User: The target is a VOC family protein from Kribbella.
Target sequence: MEDPSKTTPRAASEDLGMGRIVHVEIVAEDHDRAAKFYREVFAWEVTPAPVPDGYLLAATGPGEGIDGAIMSSRYQSQPTIAWIEVDDLQATLEGARAAGGTPIGEIQDLPGVGRLSYLRDTEGVLVGLRQA
Starting binder: QSILDLLGLSGEDAKEEIIKQFRDFRERRKSKGYKGADKFLVFPVMPFLKSAAKEYPDANVDISEYFKEALEELQ

Modelled complex:
Amino acid sequence: MEDPSKTTPRAASEDLGMGRIVHVEIVAEDHDRAAKFYREVFAWEVTPAPVPDGYLLAATGPGEGIDGAIMSSRYQSQPTIAWIEVDDLQATLEGARAAGGTPIGEIQDLPGVGRLSYLRDTEGVLVGLRQA
Amino acid sequence: QSILDLLGLSGEDAKEEIIKQFRDFRERRKSKGYKGADKFLVFPVMPFLKSAAKEYPDANVDISEYFKEALEELQ
Repeated sequence: MEDPSKTTPRAASEDLGMGRIVHVEIVAEDHDRAAKFYREVFAWEVTPAPVPDGYLLAATGPGEGIDGAIMSSRYQSQPTIAWIEVDDLQATLEGARAAGGTPIGEIQDLPGVGRLSYLRDTEGVLVGLRQA
Repeated sequence: QSILDLLGLSGEDAKEEIIKQFRDFRERRKSKGYKGADKFLVFPVMPFLKSAAKEYPDANVDISEYFKEALEELQ
């Protein structure tokens, strides 16, 4: 706990869970037209996910980097959504609230997927969170 | 037949078909060498749950429960 009233040496908090970006969703009004653009310009391999309609998985290339998705704007209106993987989703949401952010909705605890949630940061930006 | 339409059906036949489609998709991704081939449902699940709740509000079917059961059996 990073409480200002505690003079902790930060040894325990030095193992704070890292929050790595592991997925990015590009939101498009016409997701098929967007997929054509990314295939042509960047050689992405874009494949429909089995669910839902209008969610296209994007393999952005071999090696380092991250994969993403192209998603219909019927699901989200923010043009780009980053997904951050964290060690402890509940603690992250509590920390986000204390830091001026706003947890959005309920935690979805899903077999084989992990725990998922959204938040809005201090600027109102929607961010996805996952705990594996 | 779409997985969303299958979730509007009751019974083990619909669930078994959903599991089969997920396994087939996973195997195709593995055969192509995609990074995180097993993660194909991780992020699509959130818009999927939103879509399923909207599409079948009156079916009196717990679509999210059937979907979670299918995910569990995929493991």
The structures and effects discussed here are all computed rather than measured, and may not reflect real binding. The first variant makes two changes in the binder's helix 3, V42F and M46F. How does it compare with the starting design?

Expert: It is predicted to bind much more weakly, so the starting design remains the current lead. There, V42 lies against the target's V113 and R130, while M46 reaches W83, Q108, L116 and Y118. The model settles on no reliable placement for either phenylalanine. Their extra bulk may be hard to fit, but the pair was tried together, so neither change can be blamed alone.

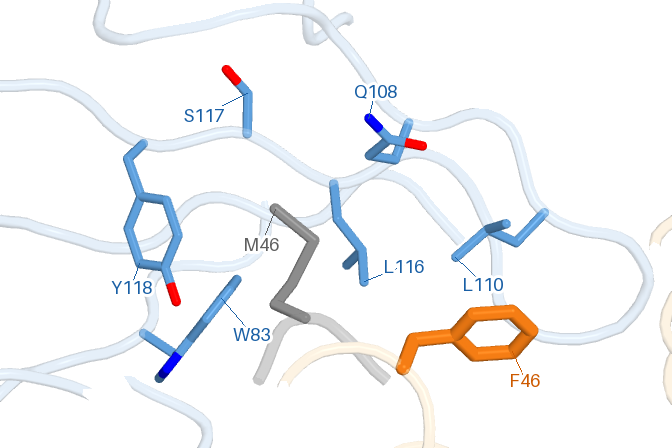
Close-up of M46F, with the old side chain in gray, the new one in orange and target residues including W83, Q108, L116 and Y118 in blue. These views use one predicted model apiece and draw its polar contacts as dashes; the description keeps to bonds found in a majority of the models.

User: Next, P44L and M46D, also in helix 3. What happens to the contacts there?

Expert: This variant ranks better in the predictions and becomes the current lead. L44 keeps P44's contacts with the target's A49 and Y55. D46 gives up W83, Q108 and L116 but gains a hydrogen bond to Y118. A small acidic side chain may suit that tyrosine's polar group, though the contacts don't show which change helps.

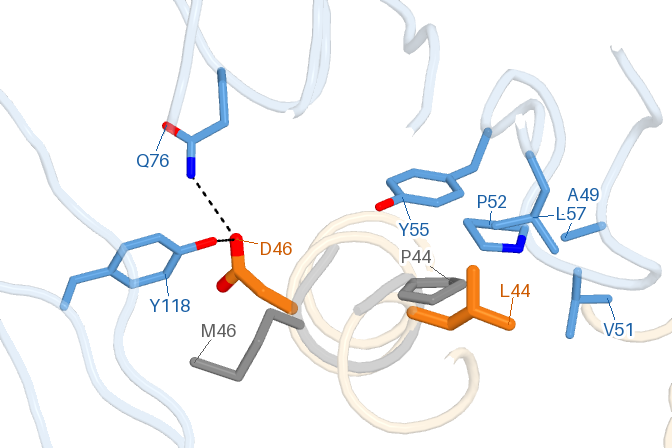
Close-up of M46D and P44L, with target residues including A49, Y55 and Y118.

User: Now Y34F, in the loop before helix 3, together with K54M near that helix's end. Does the lead change?

Expert: No, the variant is expected to bind much more weakly. In the current lead, Y34 hydrogen-bonds to the target's E45 and also touches A59, while K54 has no lasting contact. Phenylalanine lacks the hydroxyl needed for that bond, which may matter here. With neither new side chain reliably placed, the share due to K54M stays open.

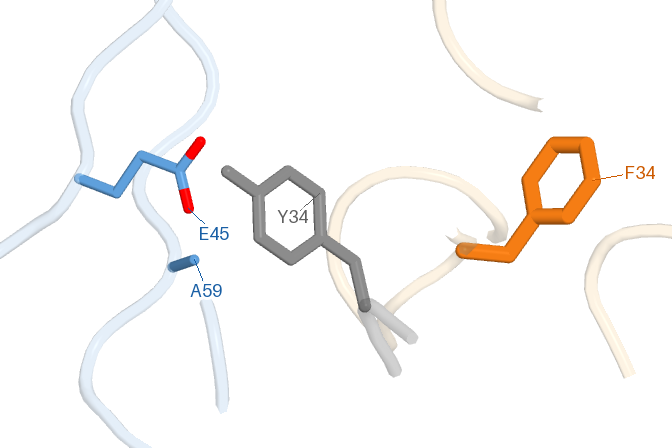
Close-up of Y34F, with target residues E45 and A59.

User: What about K32R in helix 2 with K68Y in helix 4?

Expert: It ranks far worse by prediction, and the lead is kept. K68 hydrogen-bonds to the target's Q108 and lies along L110; Y68 keeps only L110. R32 merely comes near E45, where K32 had no steady contact. The lost bond to Q108 is a plausible cost, and a new contact between the binder's L71 and the target's V113 doesn't make up for it.

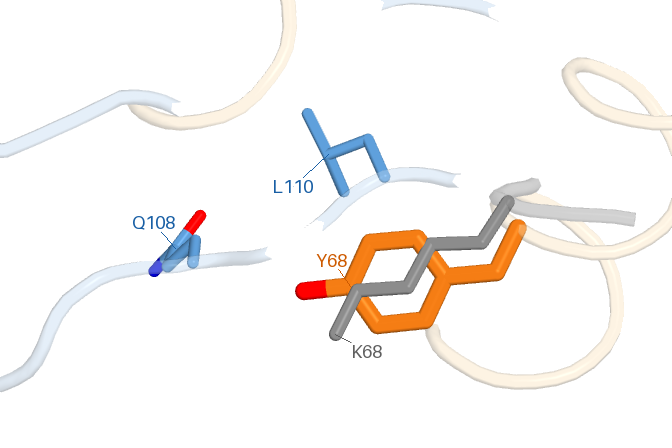
Close-up of K68Y, with target residues Q108 and L110.

User: Consider two trims to leucine, I3L in helix 1 and F22L in helix 2.

Expert: Much weaker binding is predicted, so neither change is carried forward. Both original residues rest on the target's P50 and V51, forming a greasy patch. The replacements are greasy too, yet the model finds no dependable position for them. Shape may therefore matter as well as greasiness, but the contacts don't separate the two changes.

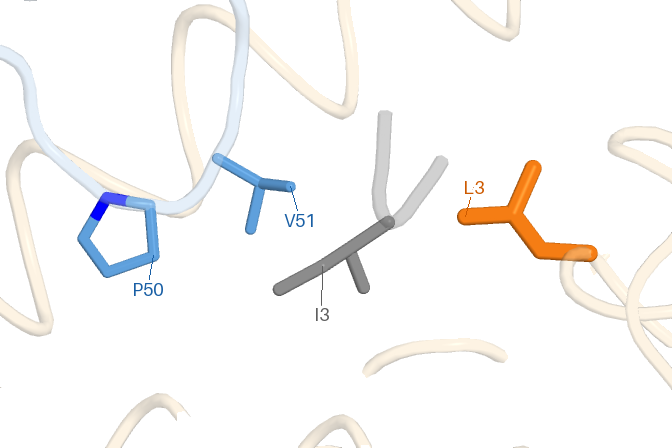
Close-up of I3L, with target residues P50 and V51.

User: And L41E in helix 3 with K68A in helix 4?

Expert: The current lead holds, since this variant is predicted to rank far worse. L41 only grazes the target's V113, whereas K68 bonds to Q108 and covers L110. Alanine is too short and nonpolar to replace that bond, and E41 puts a charge near a greasy valine. Either could contribute; neither new residue is placed with confidence.

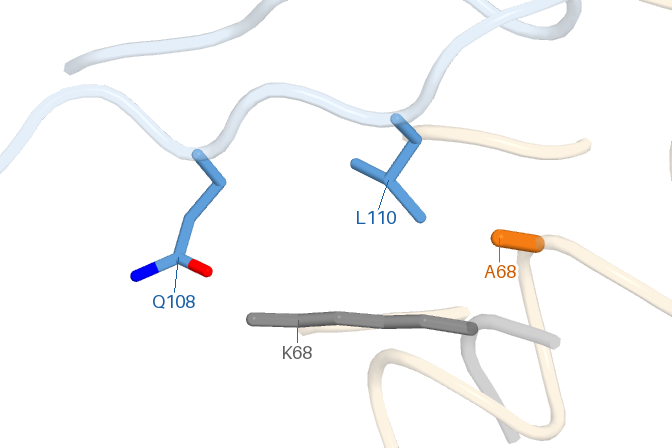
Close-up of K68A, with target residues Q108 and L110.

User: Try P47N in helix 3 and E72W in helix 4.

Expert: Predicted binding becomes much weaker, and the lead stays put. P47 fits against the target's P52, Y55 and Y75, and E72 sits on P111. Asparagine is more polar than proline, so it may suit that largely aromatic and proline-lined spot less well. The modelled position of both new side chains is uncertain, as is the effect of E72W alone.

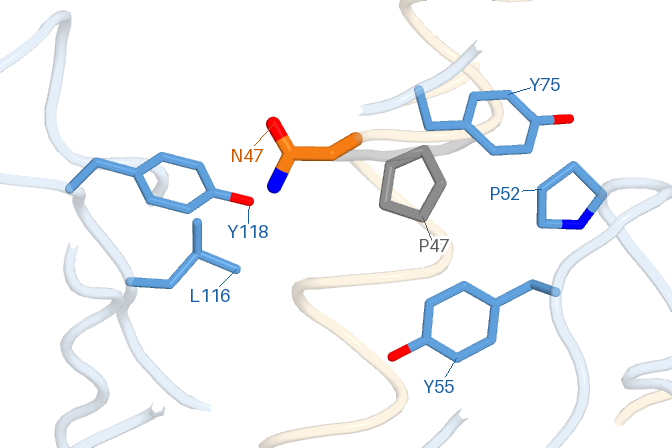
Close-up of P47N, with target residues including P52, Y55 and Y75.

User: Three changes now: K32R, Y34F and L49K. Where does that land?

Expert: Far below the current lead in predicted ranking, despite some gains. R32 forms a salt bridge with the target's E45, and K49 hydrogen-bonds to Q108. But F34 loses Y34's bond to E45, D46 loses its bond to Y118, and K68 lets go of both Q108 and L110. Perhaps K49 competes with K68 for Q108, leaving the new polar contacts offset by lost ones.

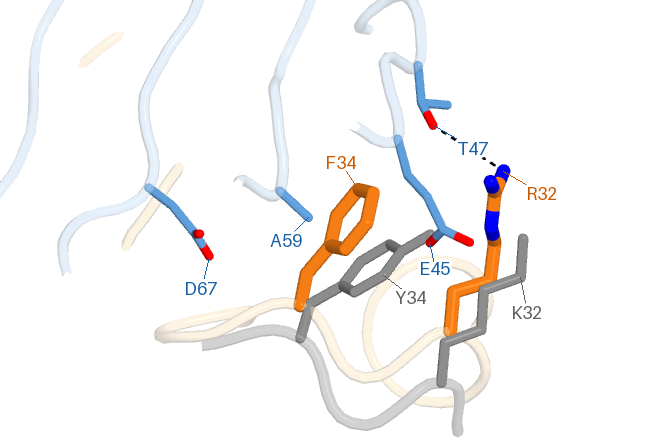
Close-up of Y34F and K32R, with target residues including E45 and A59.

User: Next come R29L in helix 2 and K39G in the loop before helix 3.

Expert: The variant is predicted to bind more tightly and takes over as the current lead. L29 keeps R29's contact with the target's L57 and adds T47; a greasy side chain may suit L57 better than a charged one. K39 was only skimming E85 and R130, while G39 forms a hydrogen bond to R130 through its own backbone. Y34 trades its E45 bond for contact with L57, and K32 now reaches E45. Credit belongs to the pair.

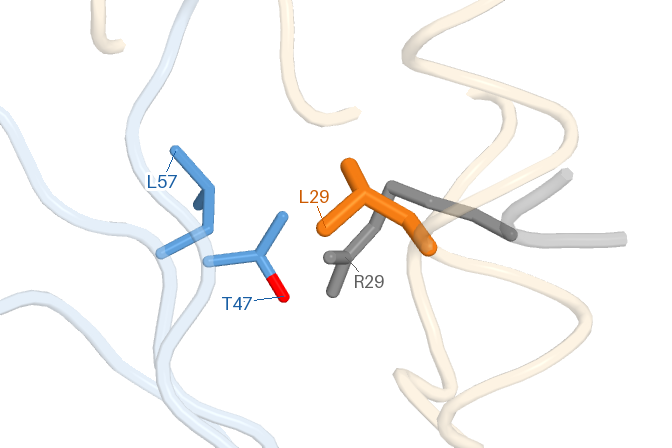
Close-up of R29L, with target residues T47 and L57.

User: From that lead, what do L29H and D46Y do?

Expert: They rank far worse in the predictions, so L29 and D46 stay. L29 touches the target's T47 and L57; D46 hydrogen-bonds to Q76 and touches Y118. Histidine is more polar beside L57, and tyrosine is much bulkier than aspartate, so either swap might disturb the fit. The model is unsure where both new side chains go.

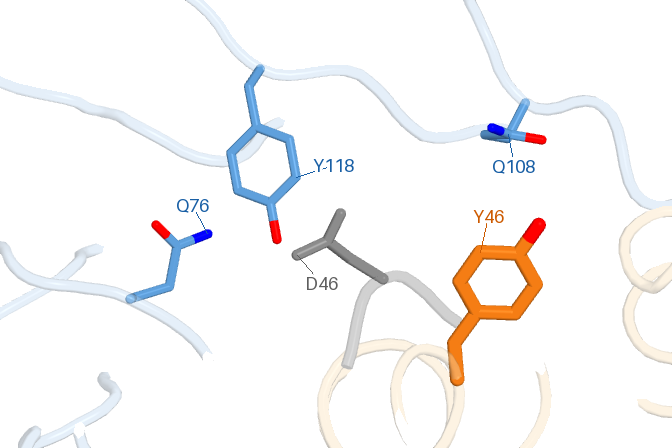
Close-up of D46Y, with target residues Q76, Q108 and Y118.

User: How about F25L in helix 2 with S51Q in helix 3?

Expert: This one is expected to bind more tightly and becomes the current lead. L25 keeps the target's A49, P50 and L57 but drops T47 and P48. Q51 gains more: beyond S51's contact with Y75, it touches P52 and D53, and its side chain hydrogen-bonds to Y75 and to D53's backbone. The longer polar side chain is a likely contributor, though F25L was never tested apart from it.

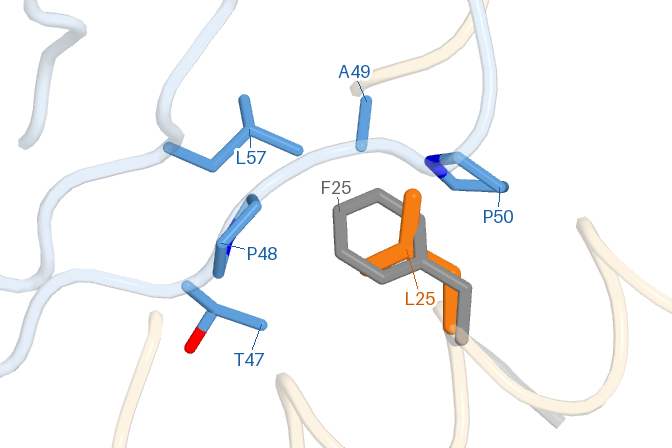
Close-up of F25L, with target residues T47, P48, A49, P50 and L57.

User: Now Y34F joins F40S, at the start of helix 3.

Expert: Much weaker binding is predicted, leaving the lead as it was. Y34 now lies against the target's L57, A58, A59 and D67, and F40 also covers L57. Serine is small and polar, so it probably leaves L57 less well covered. Neither replacement has a trustworthy position, and the effect of Y34F can't be isolated.

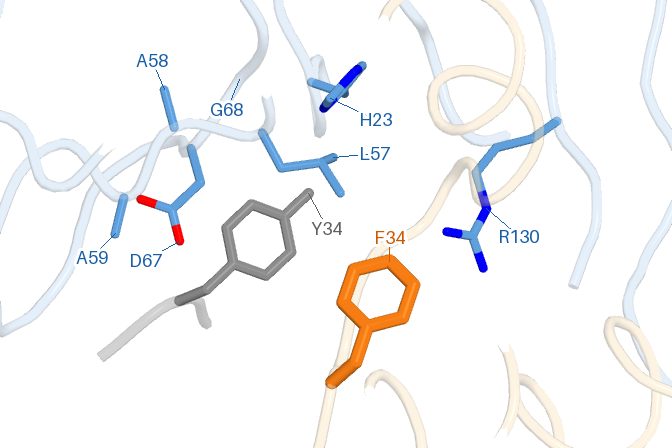
Close-up of Y34F, with target residues including L57, A58, A59 and D67.

User: What if K35, in the same loop, becomes glutamate, alongside K68R in helix 4?

Expert: K35E with K68R ranks far worse by prediction, and the lead survives. K35 has a salt bridge to the target's D67, its side chain bonds to G61's backbone, and its own backbone bonds to D67. Glutamate reverses the charge and would face D67 with a like one. K68R keeps its charge, yet its part in the result is unclear because both new residues lack a settled position.

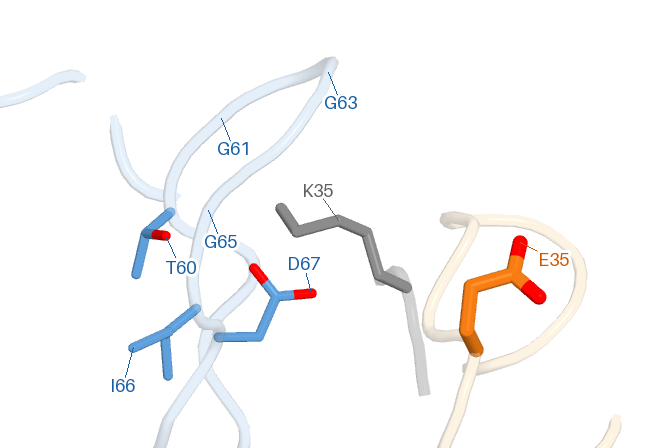
Close-up of K35E, with target residues including G61, G65 and D67.

User: Another triple: Q21M and K32R in helix 2, plus Y34F.

Expert: It is predicted to bind much more weakly, so none of the three is kept. Q21 touches the target's P50, K32 pairs with E45 in a salt bridge, and Y34 covers L57, A58, A59 and D67. Arginine has the same charge as lysine, so charge alone doesn't explain the drop. With all three new side chains poorly defined, the contacts offer no clear reason.

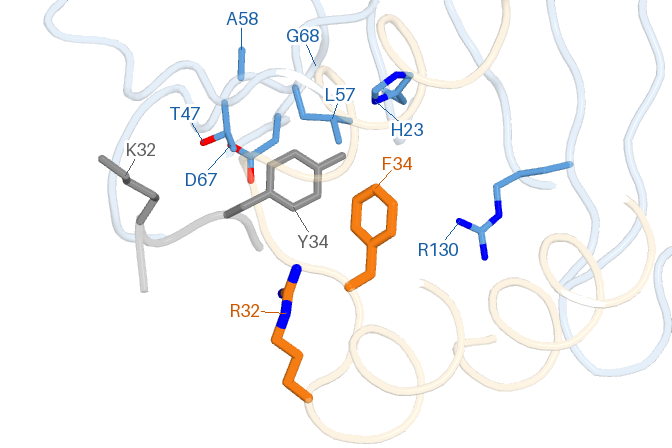
Close-up of Y34F and K32R, with target residues including L57, A58 and D67.

User: Y34F can also be paired with V45A in helix 3. Does that help?

Expert: It doesn't; the predicted ranking is far worse and the lead stands. V45 rests on the target's L110 and L116, but A45 has no steady contact, probably because it is too small. F34 keeps A58, A59 and D67 while losing L57. Elsewhere, L29 leaves T47 and K50 leaves Y75, so the loss isn't confined to one position.

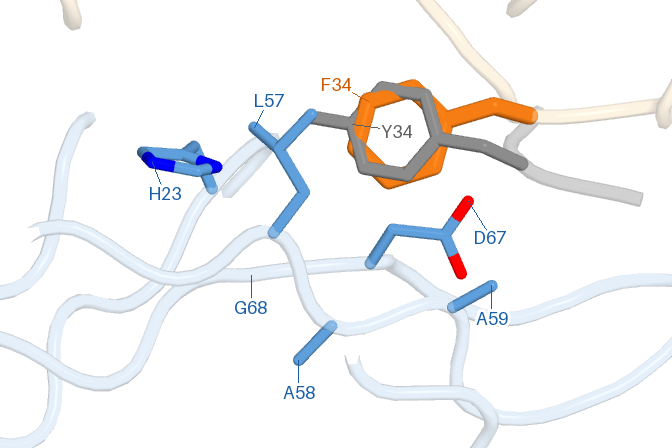
Close-up of Y34F, with target residues including L57, A58, A59 and D67.

User: Here are two aromatic changes, Q1W at the binder's start and L44Y in helix 3.

Expert: Together they are expected to bind much more weakly, and the lead is unchanged. W1 settles on the target's V51, which Q1 only brushed. Y44 keeps A49 and Y55 but loses L44's contact with P52. Tyrosine's larger size may fit less well there, yet these modest contact changes don't really explain so large a drop.

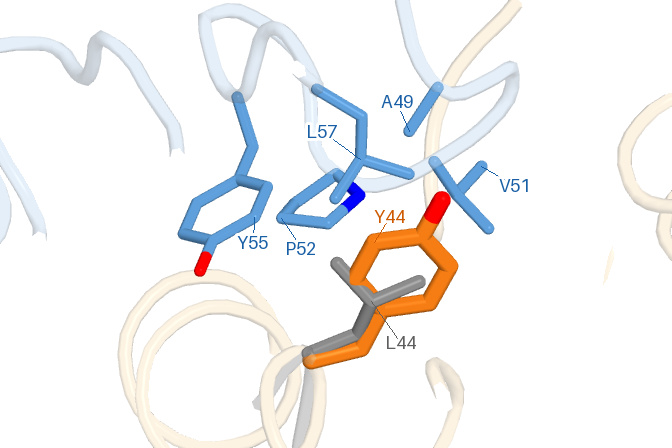
Close-up of L44Y, with target residues including A49, P52 and Y55.

User: K35G and D46L remove two charges. What follows?

Expert: A far worse predicted ranking follows, so both charged residues remain in the lead. Glycine has no side chain to make K35's salt bridge with the target's D67 or its bond to G61's backbone. D46L swaps an acid for a greasy residue beside Y118. Losing K35's side chain is a reasonable suspect, but the model can't place either replacement confidently.

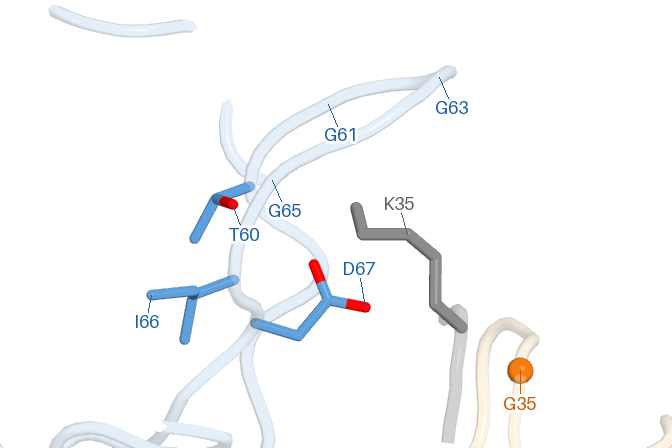
Close-up of K35G, with target residues including G61, G65 and D67.

User: Now G8Q in helix 1, Y34F and K54M are made together.

Expert: This variant ranks better in the predictions and becomes the current lead. F34 keeps all of Y34's contacts with the target's L57, A58, A59 and D67. Y34 had already lost its bond to E45, so dropping the hydroxyl may now cost little. M54 gains contact with R74, and neighboring E55 forms a salt bridge with it. Q8 touches nothing steadily, so its role is unexplained.

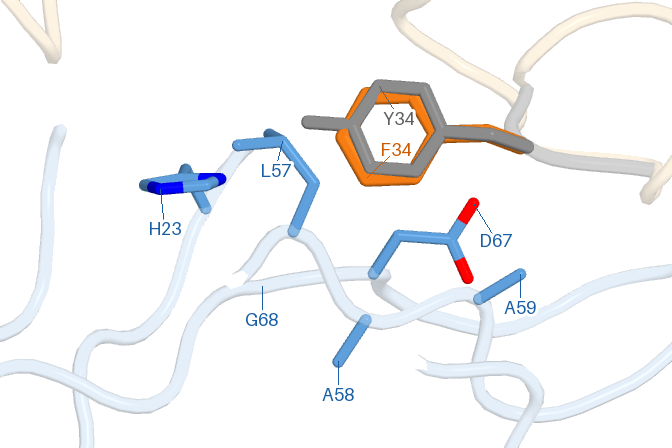
Close-up of Y34F, with target residues including L57, A58, A59 and D67.

User: Starting from there, what about D38F in the loop before helix 3 and K68Y in helix 4?

Expert: Predicted binding is much weaker, and the changes are dropped. D38 has no steady contact, while K68 still bonds to the target's Q108 and covers L110. Tyrosine lacks lysine's charge and may not replace that pairing. Both new side chains are uncertainly placed, so D38F could matter too.

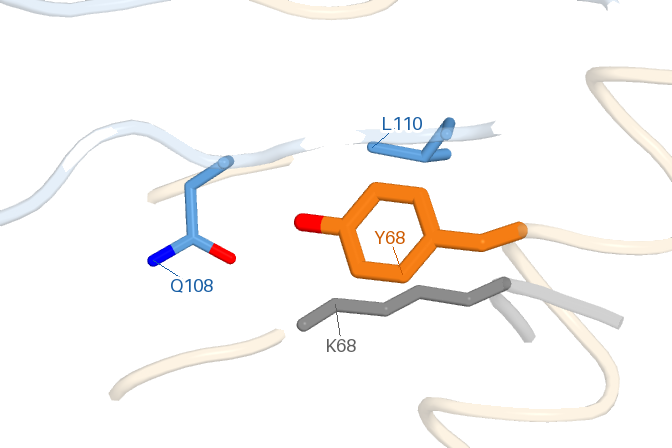
Close-up of K68Y, with target residues Q108 and L110.

User: Which design is best overall?

Expert: The one that gained G8Q, Y34F and K54M, on top of the earlier accepted changes. It is predicted to bind far more tightly than the starting design.
Final design: QSILDLLQLSGEDAKEEIIKQFRDLRERLKSKGFKGADGFLVFLVDPFLKQAAMEYPDANVDISEYFKEALEELQ

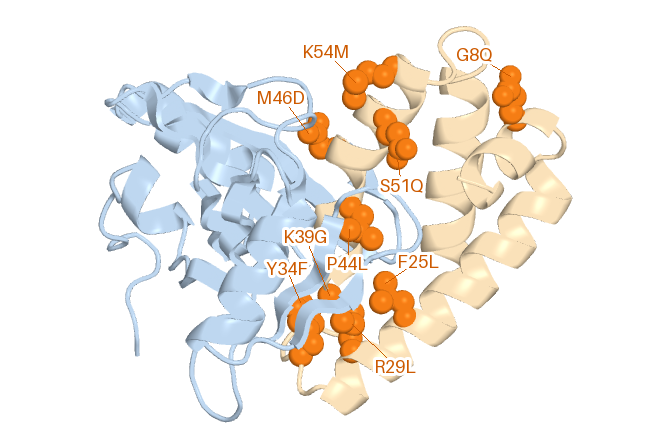
The whole final complex, with the target in pale blue, the binder in pale orange and the side chains that differ from the start as orange spheres.

User: So what does this target want from a binder?

Expert: The predictions favor a greasy helix 3 with polar contacts around it. P47 sits among the target's P52, Y55, M71 and Y75, L44 covers A49, P52 and Y55, and V45 fills the space by L110 and L116. F43, never varied, lies against H23, W83 and R130. On the neighboring surface, I3 and F22 cover V51, with F22 also on P50, while L29 and F40 cover L57. Polar or trimmed replacements at several of these positions fared badly, though always alongside other changes.

Charge matters at particular points. K35 suits D67, and both its reversal and its removal accompany large predicted losses. K68 suits Q108 and L110; tyrosine, alanine and arginine all appear in weaker variants. K32 pairs with E45, and arginine brought no overall gain there. Near Y118, aspartate at 46 is favored, while phenylalanine, tyrosine and leucine sit in losing combinations. Q51 is a good match for D53 and Y75.

Context counts as well: Y34F appears in losing variants and in the final design, so its value seems to depend on its surroundings. What to avoid, then, is bulk at 46, a lost or reversed charge at 35, and polar side chains against the greasy patches. Because changes came in groups, these are preferences to test singly, not firm rules.